# A minibinder for a Pseudomonas DUF1993 domain-containing protein

Target sequence: MSVYSITIPCFAQMLRALASLLSKGQDSALERGYDPEILLGARLAPDMHDLARQIQYACTQAQEAVQRLTRQPVLLLTPPESLAAAQVLIEHTLAILDAADRAQIEEGAGREIAIELPNGMAFDMTGSEYAVNWAIPQFYFHLVTAYNILRHNGVPLGKADYVQHMFAYLRP

Starting minibinder: SRELVREYLRLSEEYQAASRRQARADDSKDEAERERAARERAEAARRFHAVDKRLHEFLGDDWK

Structure prediction before any mutation:
Amino acid sequence: MSVYSITIPCFAQMLRALASLLSKGQDSALERGYDPEILLGARLAPDMHDLARQIQYACTQAQEAVQRLTRQPVLLLTPPESLAAAQVLIEHTLAILDAADRAQIEEGAGREIAIELPNGMAFDMTGSEYAVNWAIPQFYFHLVTAYNILRHNGVPLGKADYVQHMFAYLRP
Amino acid sequence: SRELVREYLRLSEEYQAASRRQARADDSKDEAERERAARERAEAARRFHAVDKRLHEFLGDDWK
């Protein structure tokens, strides 16, 4: 399994799922008679980040995986202020993943990656360790949290929405 | 059934494409474009939600 194959296409397929979850969330809110934009402020607990932040952080992890593994500057994102802005952010992130060069990502597997925190703590990892132990867990944490916020608020979601891509493997 | 899954995937793609067009149009100053995108999304959404309900009923509790 290559670092590219376990990150880039995997993050892309899940971000396409996230876009669909948000579309269903918008329609669920409209059917229930409330402003869909309220969903962006919903959260599972008072001390957890809201949906807008979960979307931002999922996109951040996907973009940073490309940037860190190809030695590009890490760009800062801001939380989307609307569901439309969230869809645009996801689309932009998908474009970055689509443009990522496989050979360049694979060259990053053996390189040193430093994750530096504002409090001065830093994690030193190879690109492979970074992908497996940081990028993947962090991306899925935020993606699944976004799913759960939406489902908690009554959006009609199930696992077919989360892993729609599995239907491509359906036995003939 | 396989026909249900094929229709679901087709309508899901149309729904997502219409949703992307509407999201892009939200930043546009062209009111006609915004209205057209909204109409197309509404129709795509109607079709998708119908097949989505049928698919979830077919898949049952194991997929919840």
């Amino acid at each position: 399994m290559s670092v590219y194959s376990i990150t880039i296409p995997c993050f892309a397929q899940m971000l396409r799922a996230l876009a669909s979850l948000l579309s269903k969330g918008q329609d669920s809110a409209l059917e229930r008679g409330y402003d869909p934009e309220i969903l962006l402020g919903a959260r599972l607990a008072p001390d957890m980040h809201d949906l807008a932040r979960q979307i931002q952080y999922a996109c951040t992890q996907a973009q940073e995986a490309v940037q860190r593994l190809t030695r590009q500057p890490v760009l800062l994102l801001t939380p989307p202020e609307s569901l439309a802005a969230a869809q645009v952010l996801i689309e932009h992130t998908l474009a970055i993943l689509d443009a990522a060069d496989r050979a360049q990502i694979e060259e990053g597997a053996g390189r040193e990656i430093a994750i530096e925190l504002p409090n001065g703590m830093a994690f030193d990892m190879t690109g492979s360790e970074y992908a497996v132990n940081w990028a993947i867990p962090q991306f899925y944490f935020h993606l699944v949290t976004a799913y759960n916020i939406l489902r908690h608020n009554g959006v009609p979601l199930g696992k077919a929405d989360y892993v729609q891509h599995m239907f491509a493997y359906l036995r003939p | 059934s396989r026909e249900l899954v094929r229709e679901y995937l087709r309508l899901s793609e149309e729904y997502q494409a219409a949703s992307r067009r509407q999201a892009r149009a939200d930043d546009s100053k062209d009111e006609a474009e915004r209205e057209r995108a909204a109409r197309e999304r509404a129709e795509a959404a109607r079709r998708f939600h119908a097949v989505d309900k049928r698919l979830h009923e077919f898949l049952g509790d194991d997929w919840k």

All structures and shifts in binding described here were predicted computationally, and none was confirmed by measurement.

## Y15→W

Incorporating Y15→W into the starting design, the first template, was predicted to reduce affinity sharply. On the binder's first helix, Y15 had hydrogen-bonded to target D27 and the backbone of S23 and K24. Tryptophan, bulkier and lacking the hydroxyl, probably could not reproduce this arrangement, and no reliable complex emerged.

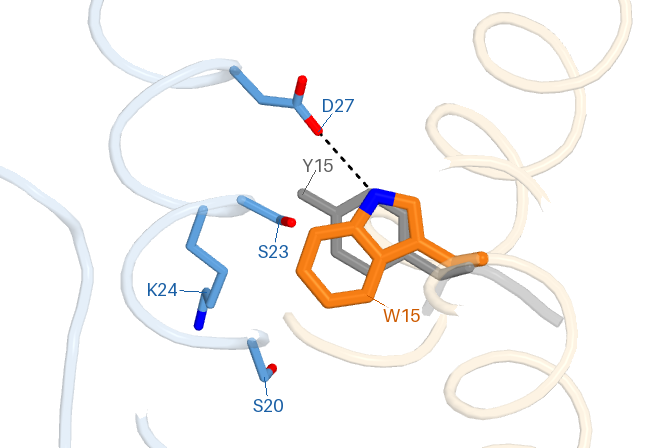
Y15→W near target S20, S23, K24 and D27, with the old side chain gray, the new one orange and target residues blue. These views use one predicted model apiece and draw its polar contacts as dashes; only those that persist from model to model count as bonds in the text.

## S19→L

The S19→L variant was expected to bind far more weakly than the template. Binder S19, one turn along from Y15, had hydrogen-bonded to target S23. Leucine offered no such bond and may have been too large; the variant could not be placed with confidence.

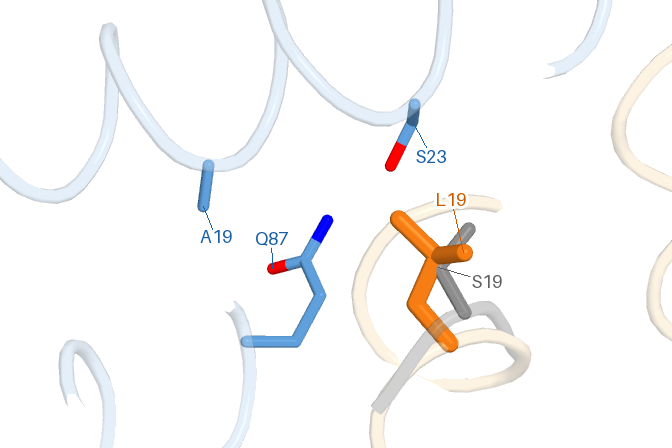
S19→L, overlaid on the template's pose, near target A19, S23 and Q87.

## A23→P

Grafting A23→P onto the template loosened its predicted grip. Alanine had rested against target A84 and Q87, whereas proline only grazed A84. Binder Y15 gained packing on target D27, but Q16 and S19 lost their hydrogen bonds and Y8 left target F167, suggesting that proline had distorted the first helix.

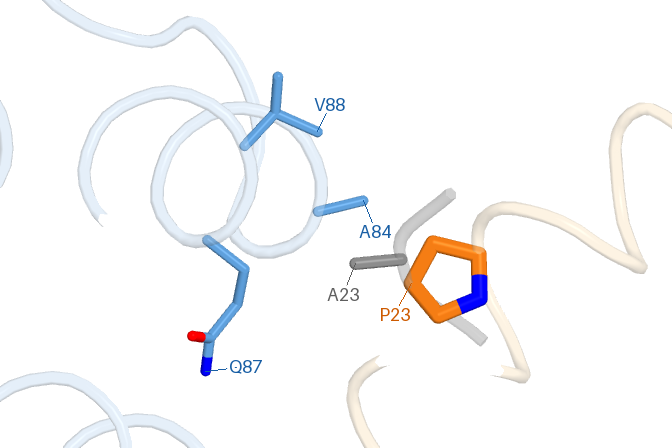
A23→P near target A84, Q87 and V88.

## R2→L and D52→E

Incorporating R2→L and D52→E together greatly reduced computed affinity. Binder R2 had hydrogen-bonded to the backbone of target R171 and P172. On the second helix, D52 had formed a salt bridge with target K24 while lying near the like-charged D161. The variant had no dependable pose, and neither change could be blamed individually.

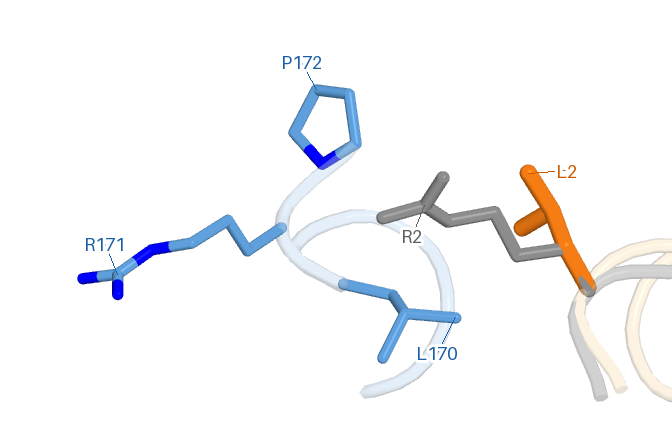
R2→L, overlaid on the template's pose, near target L170, R171 and P172.

## R41→D

The R41→D variant was expected to bind much less tightly. From the second helix, R41 had formed a salt bridge with target D27 and a hydrogen bond to the backbone of S23. A short, negative aspartate would forfeit that reach and repel D27, which may explain why no convincing complex formed.

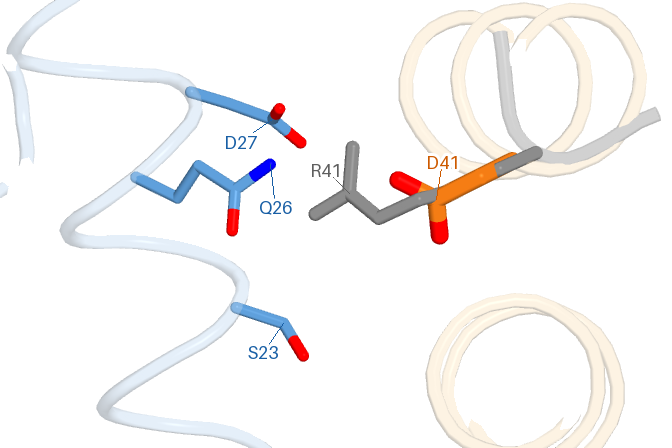
R41→D, overlaid on the template's pose, near target S23, Q26 and D27.

## S12→H and Q16→M

Grafting S12→H and Q16→M onto the first helix improved the modelled grip. Histidine kept serine's hydrogen bond to target Q164, packed against that residue and added a bond to target S20. Methionine gave up glutamine's bond to the S20 backbone but lay across both A19 and S20. The broader coverage apparently outweighed this loss and that of binder S19's hydrogen bond. The pair, whose separate contributions were unknown, entered the template.

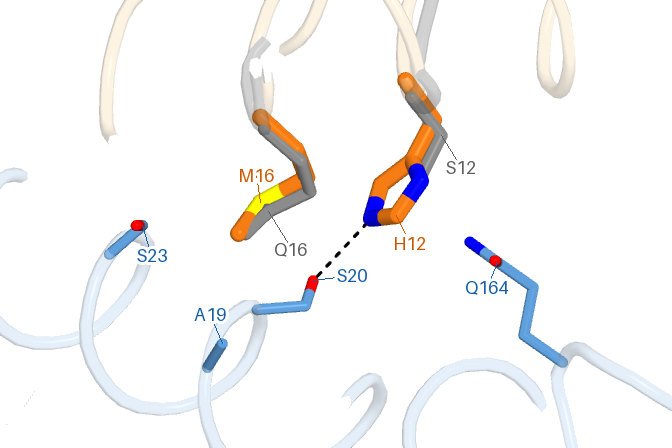
S12→H and Q16→M near target A19, S20, S23 and Q164.

## R2→E

Incorporating R2→E was predicted to leave affinity about the same, and the change was not kept. In this template R2 merely packed on target P172; glutamate brushed L170 and P172. Tolerance of a charge reversal cast suspicion on D52→E in the earlier pair, without proving it responsible.

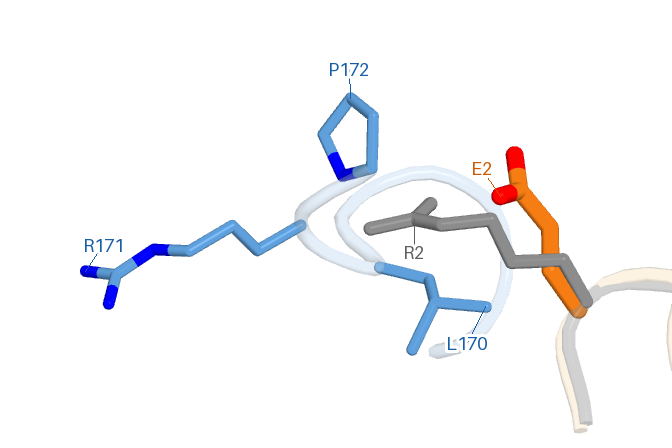
R2→E near target L170, R171 and P172.

## E14→T

The E14→T variant was expected to bind more tightly, and it became the template. Neither side chain made lasting contact with the target, so any effect was presumably indirect. Further along the helix, binder Y15 and S19 gained hydrogen bonds to target S23, and Q22 gained one to target Q26.

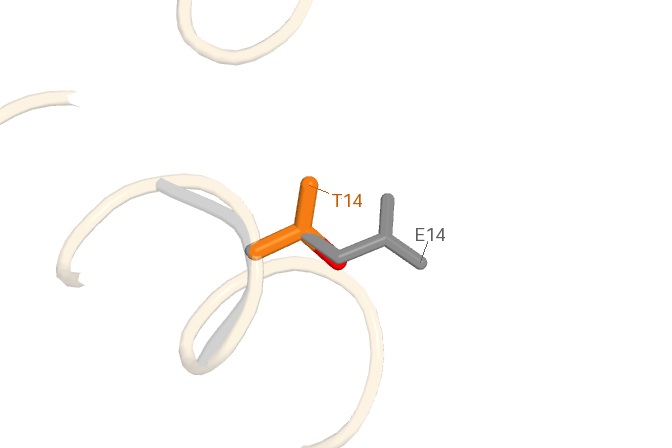
E14→T, with no target residue close enough to be drawn.

## L9→F

Grafting L9→F onto the template weakened its computed hold. Leucine had packed against target Q164 and F167, but phenylalanine settled on neither. Binder Y8 and H12 also stopped packing on Q164, and Y15 lost a hydrogen bond to target S23. The rigid ring seemed to fit poorly and unsettle its neighbours.

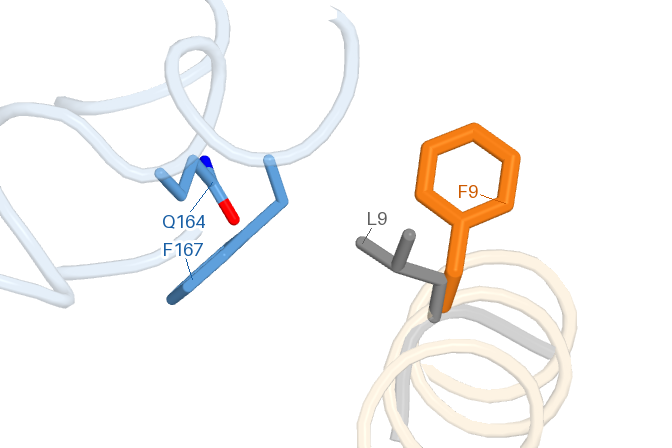
L9→F near target Q164 and F167.

## M16→L and Q22→Y

Incorporating M16→L and Q22→Y lowered predicted affinity, and both were set aside. Methionine had by now spanned target A19, S20 and S23; the shorter, branched leucine reached only S20. Tyrosine traded glutamine's hydrogen bond to target Q26 for a glancing touch. Binder D26 gained packing on target A84, while Y8 lost its bond to target Q164. Either change could have been responsible.

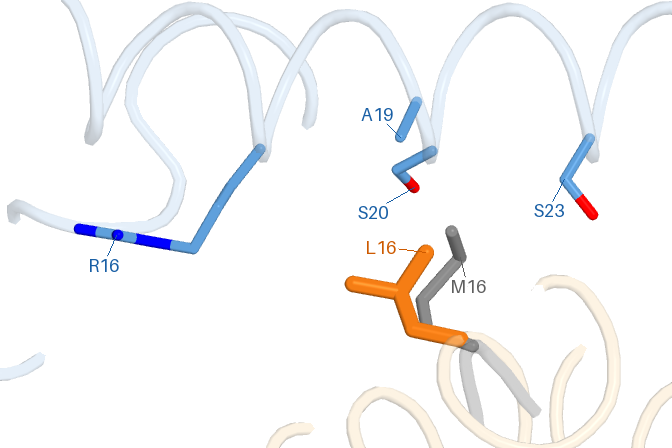
M16→L near target R16, A19, S20 and S23.

## S19→T

The S19→T variant was expected to bind more tightly than the template, which it replaced. Threonine preserved the hydrogen bond to target S23 and added packing on S23 and Q87, while binder D26 settled against target A84. Set beside the leucine result, this suggested room for an extra methyl group on a small side chain that retained its hydroxyl.

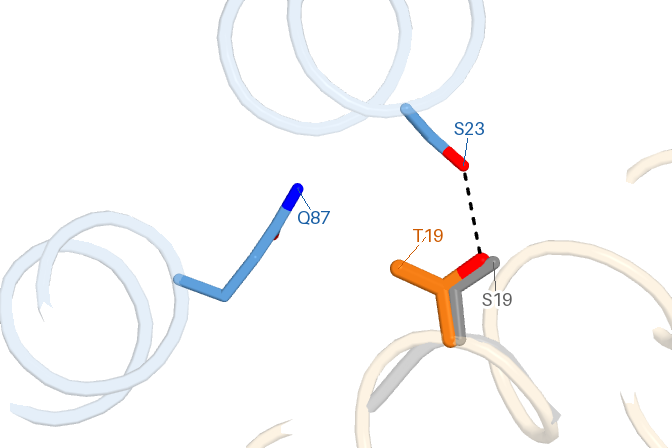
S19→T near target S23 and Q87.

## R41→Y and A45→E

Grafting R41→Y and A45→E onto the second helix severely loosened the predicted grip. Tyrosine hydrogen-bonded to target S23 and D27 but could not replace arginine's salt bridge. Where alanine had scarcely met D27, glutamate pressed a like charge against it. Binder H49 lost its bond to D27, and Y8 and M16 lost some packing. Both changes plausibly made the charge around D27 less favorable, though neither was tested alone.

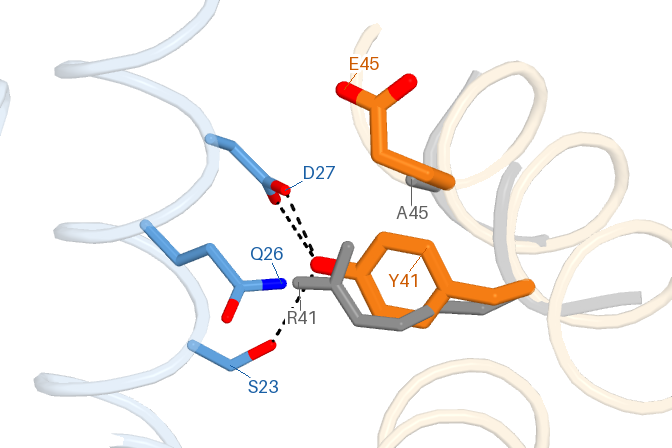
R41→Y and A45→E near target S23, Q26 and D27.

## A23→Y

Incorporating A23→Y was predicted to reduce affinity. Tyrosine kept alanine's contacts with target A84 and Q87, extended to V88 and hydrogen-bonded to E91; binder R2 also gained a bond to the target P172 backbone. However, binder T19 lost its packing and Q22 its hydrogen bond. The large ring may have wedged the helix away from closer contacts.

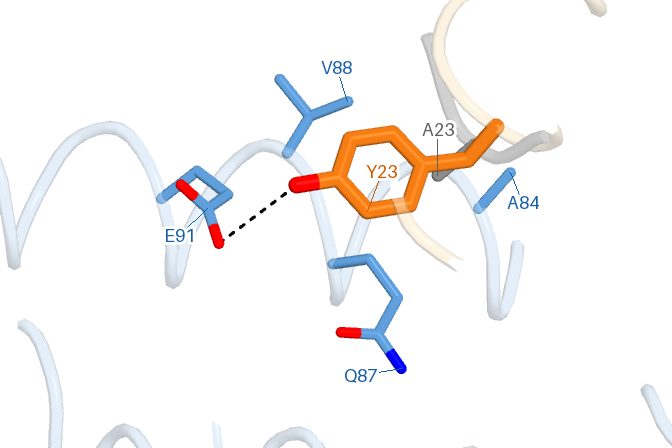
A23→Y near target A84, Q87, V88 and E91.

## D26→T

The D26→T variant was expected to bind about as tightly as the template, and was not adopted. Threonine packed on target A84 as aspartate had, so this contact apparently needed no charge. Binder Q22 lost its bond to target Q26 at no evident cost.

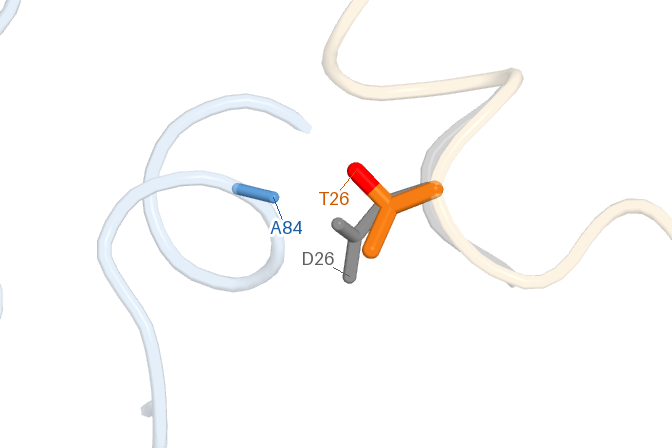
D26→T near target A84.

## A32→G

Grafting A32→G onto the template left its modelled grip essentially unchanged, and alanine was retained. Neither residue engaged the target steadily from this second-helix position.

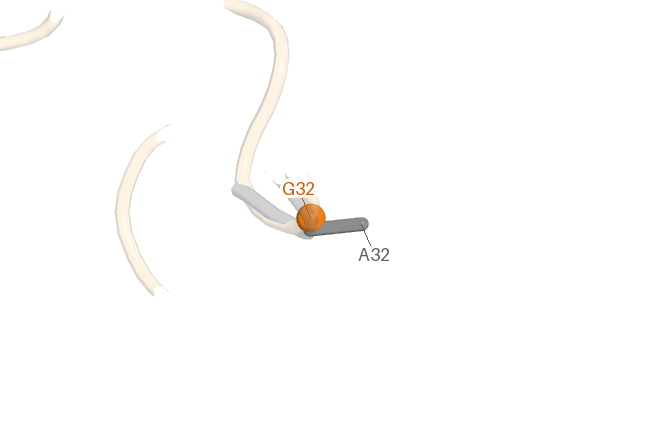
A32→G, with no target residue near enough to be drawn.

## K29→G

Incorporating K29→G made little difference to predicted affinity, so lysine stayed. This position lay in the loop between the binder's helices and had no persistent target contact in either form.

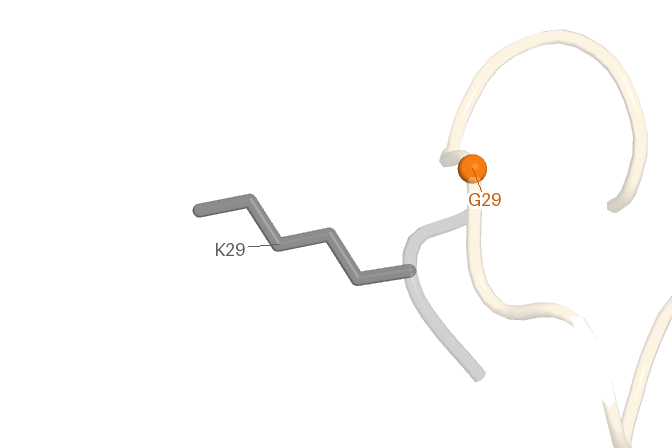
K29→G, with no target residue near enough to be drawn.

## The final design and the target's preferences

The best design combined S12→H, E14→T, Q16→M and S19→T. Its interface was modelled with confidence, and it was predicted to bind far better than the starting design.

Final minibinder: SRELVREYLRLHETYMAATRRQARADDSKDEAERERAARERAEAARRFHAVDKRLHEFLGDDWK

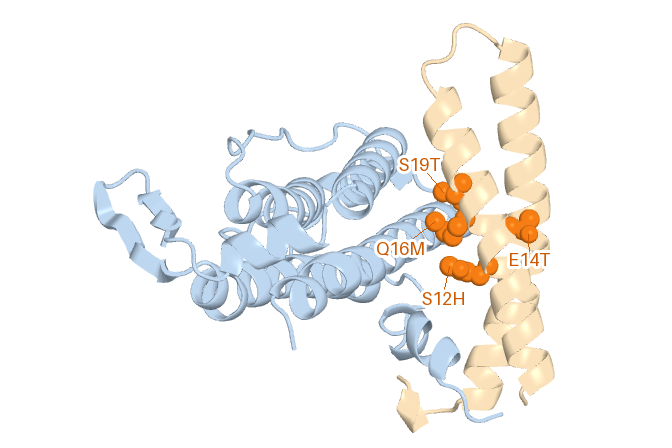
The final complex, with the target pale blue, the binder pale orange and side chains differing from the start as orange spheres.

Around target S23 and D27, the predictions favored binder tyrosine at 15, a small hydroxyl-bearing residue at 19, preferably threonine, and positively charged arginine at 41. Histidine at 12 and flexible methionine at 16 were favored together, linking target Q164 to the A19–S23 stretch. Leucine at 9 suited target Q164 and F167, and small alanine at 23 suited A84 and Q87. Threonine at 14 helped without a direct contact.

Other contacts persisted without being tested individually. Binder V5, Y8 and L55 packed around target F167; F48 and D52 met target K24; H49 and H56 bonded to target D27 and D161 respectively; R24 paired with target E91; and W63 lay against target K159 and A160. Binder positions 2, 26, 29 and 32 tolerated the single changes tried.

The predictions argued against bulkier side chains at binder positions 9, 15 and 23, leucine at 19, proline at 23, and replacing the positive charge beside target D27 with a negative one.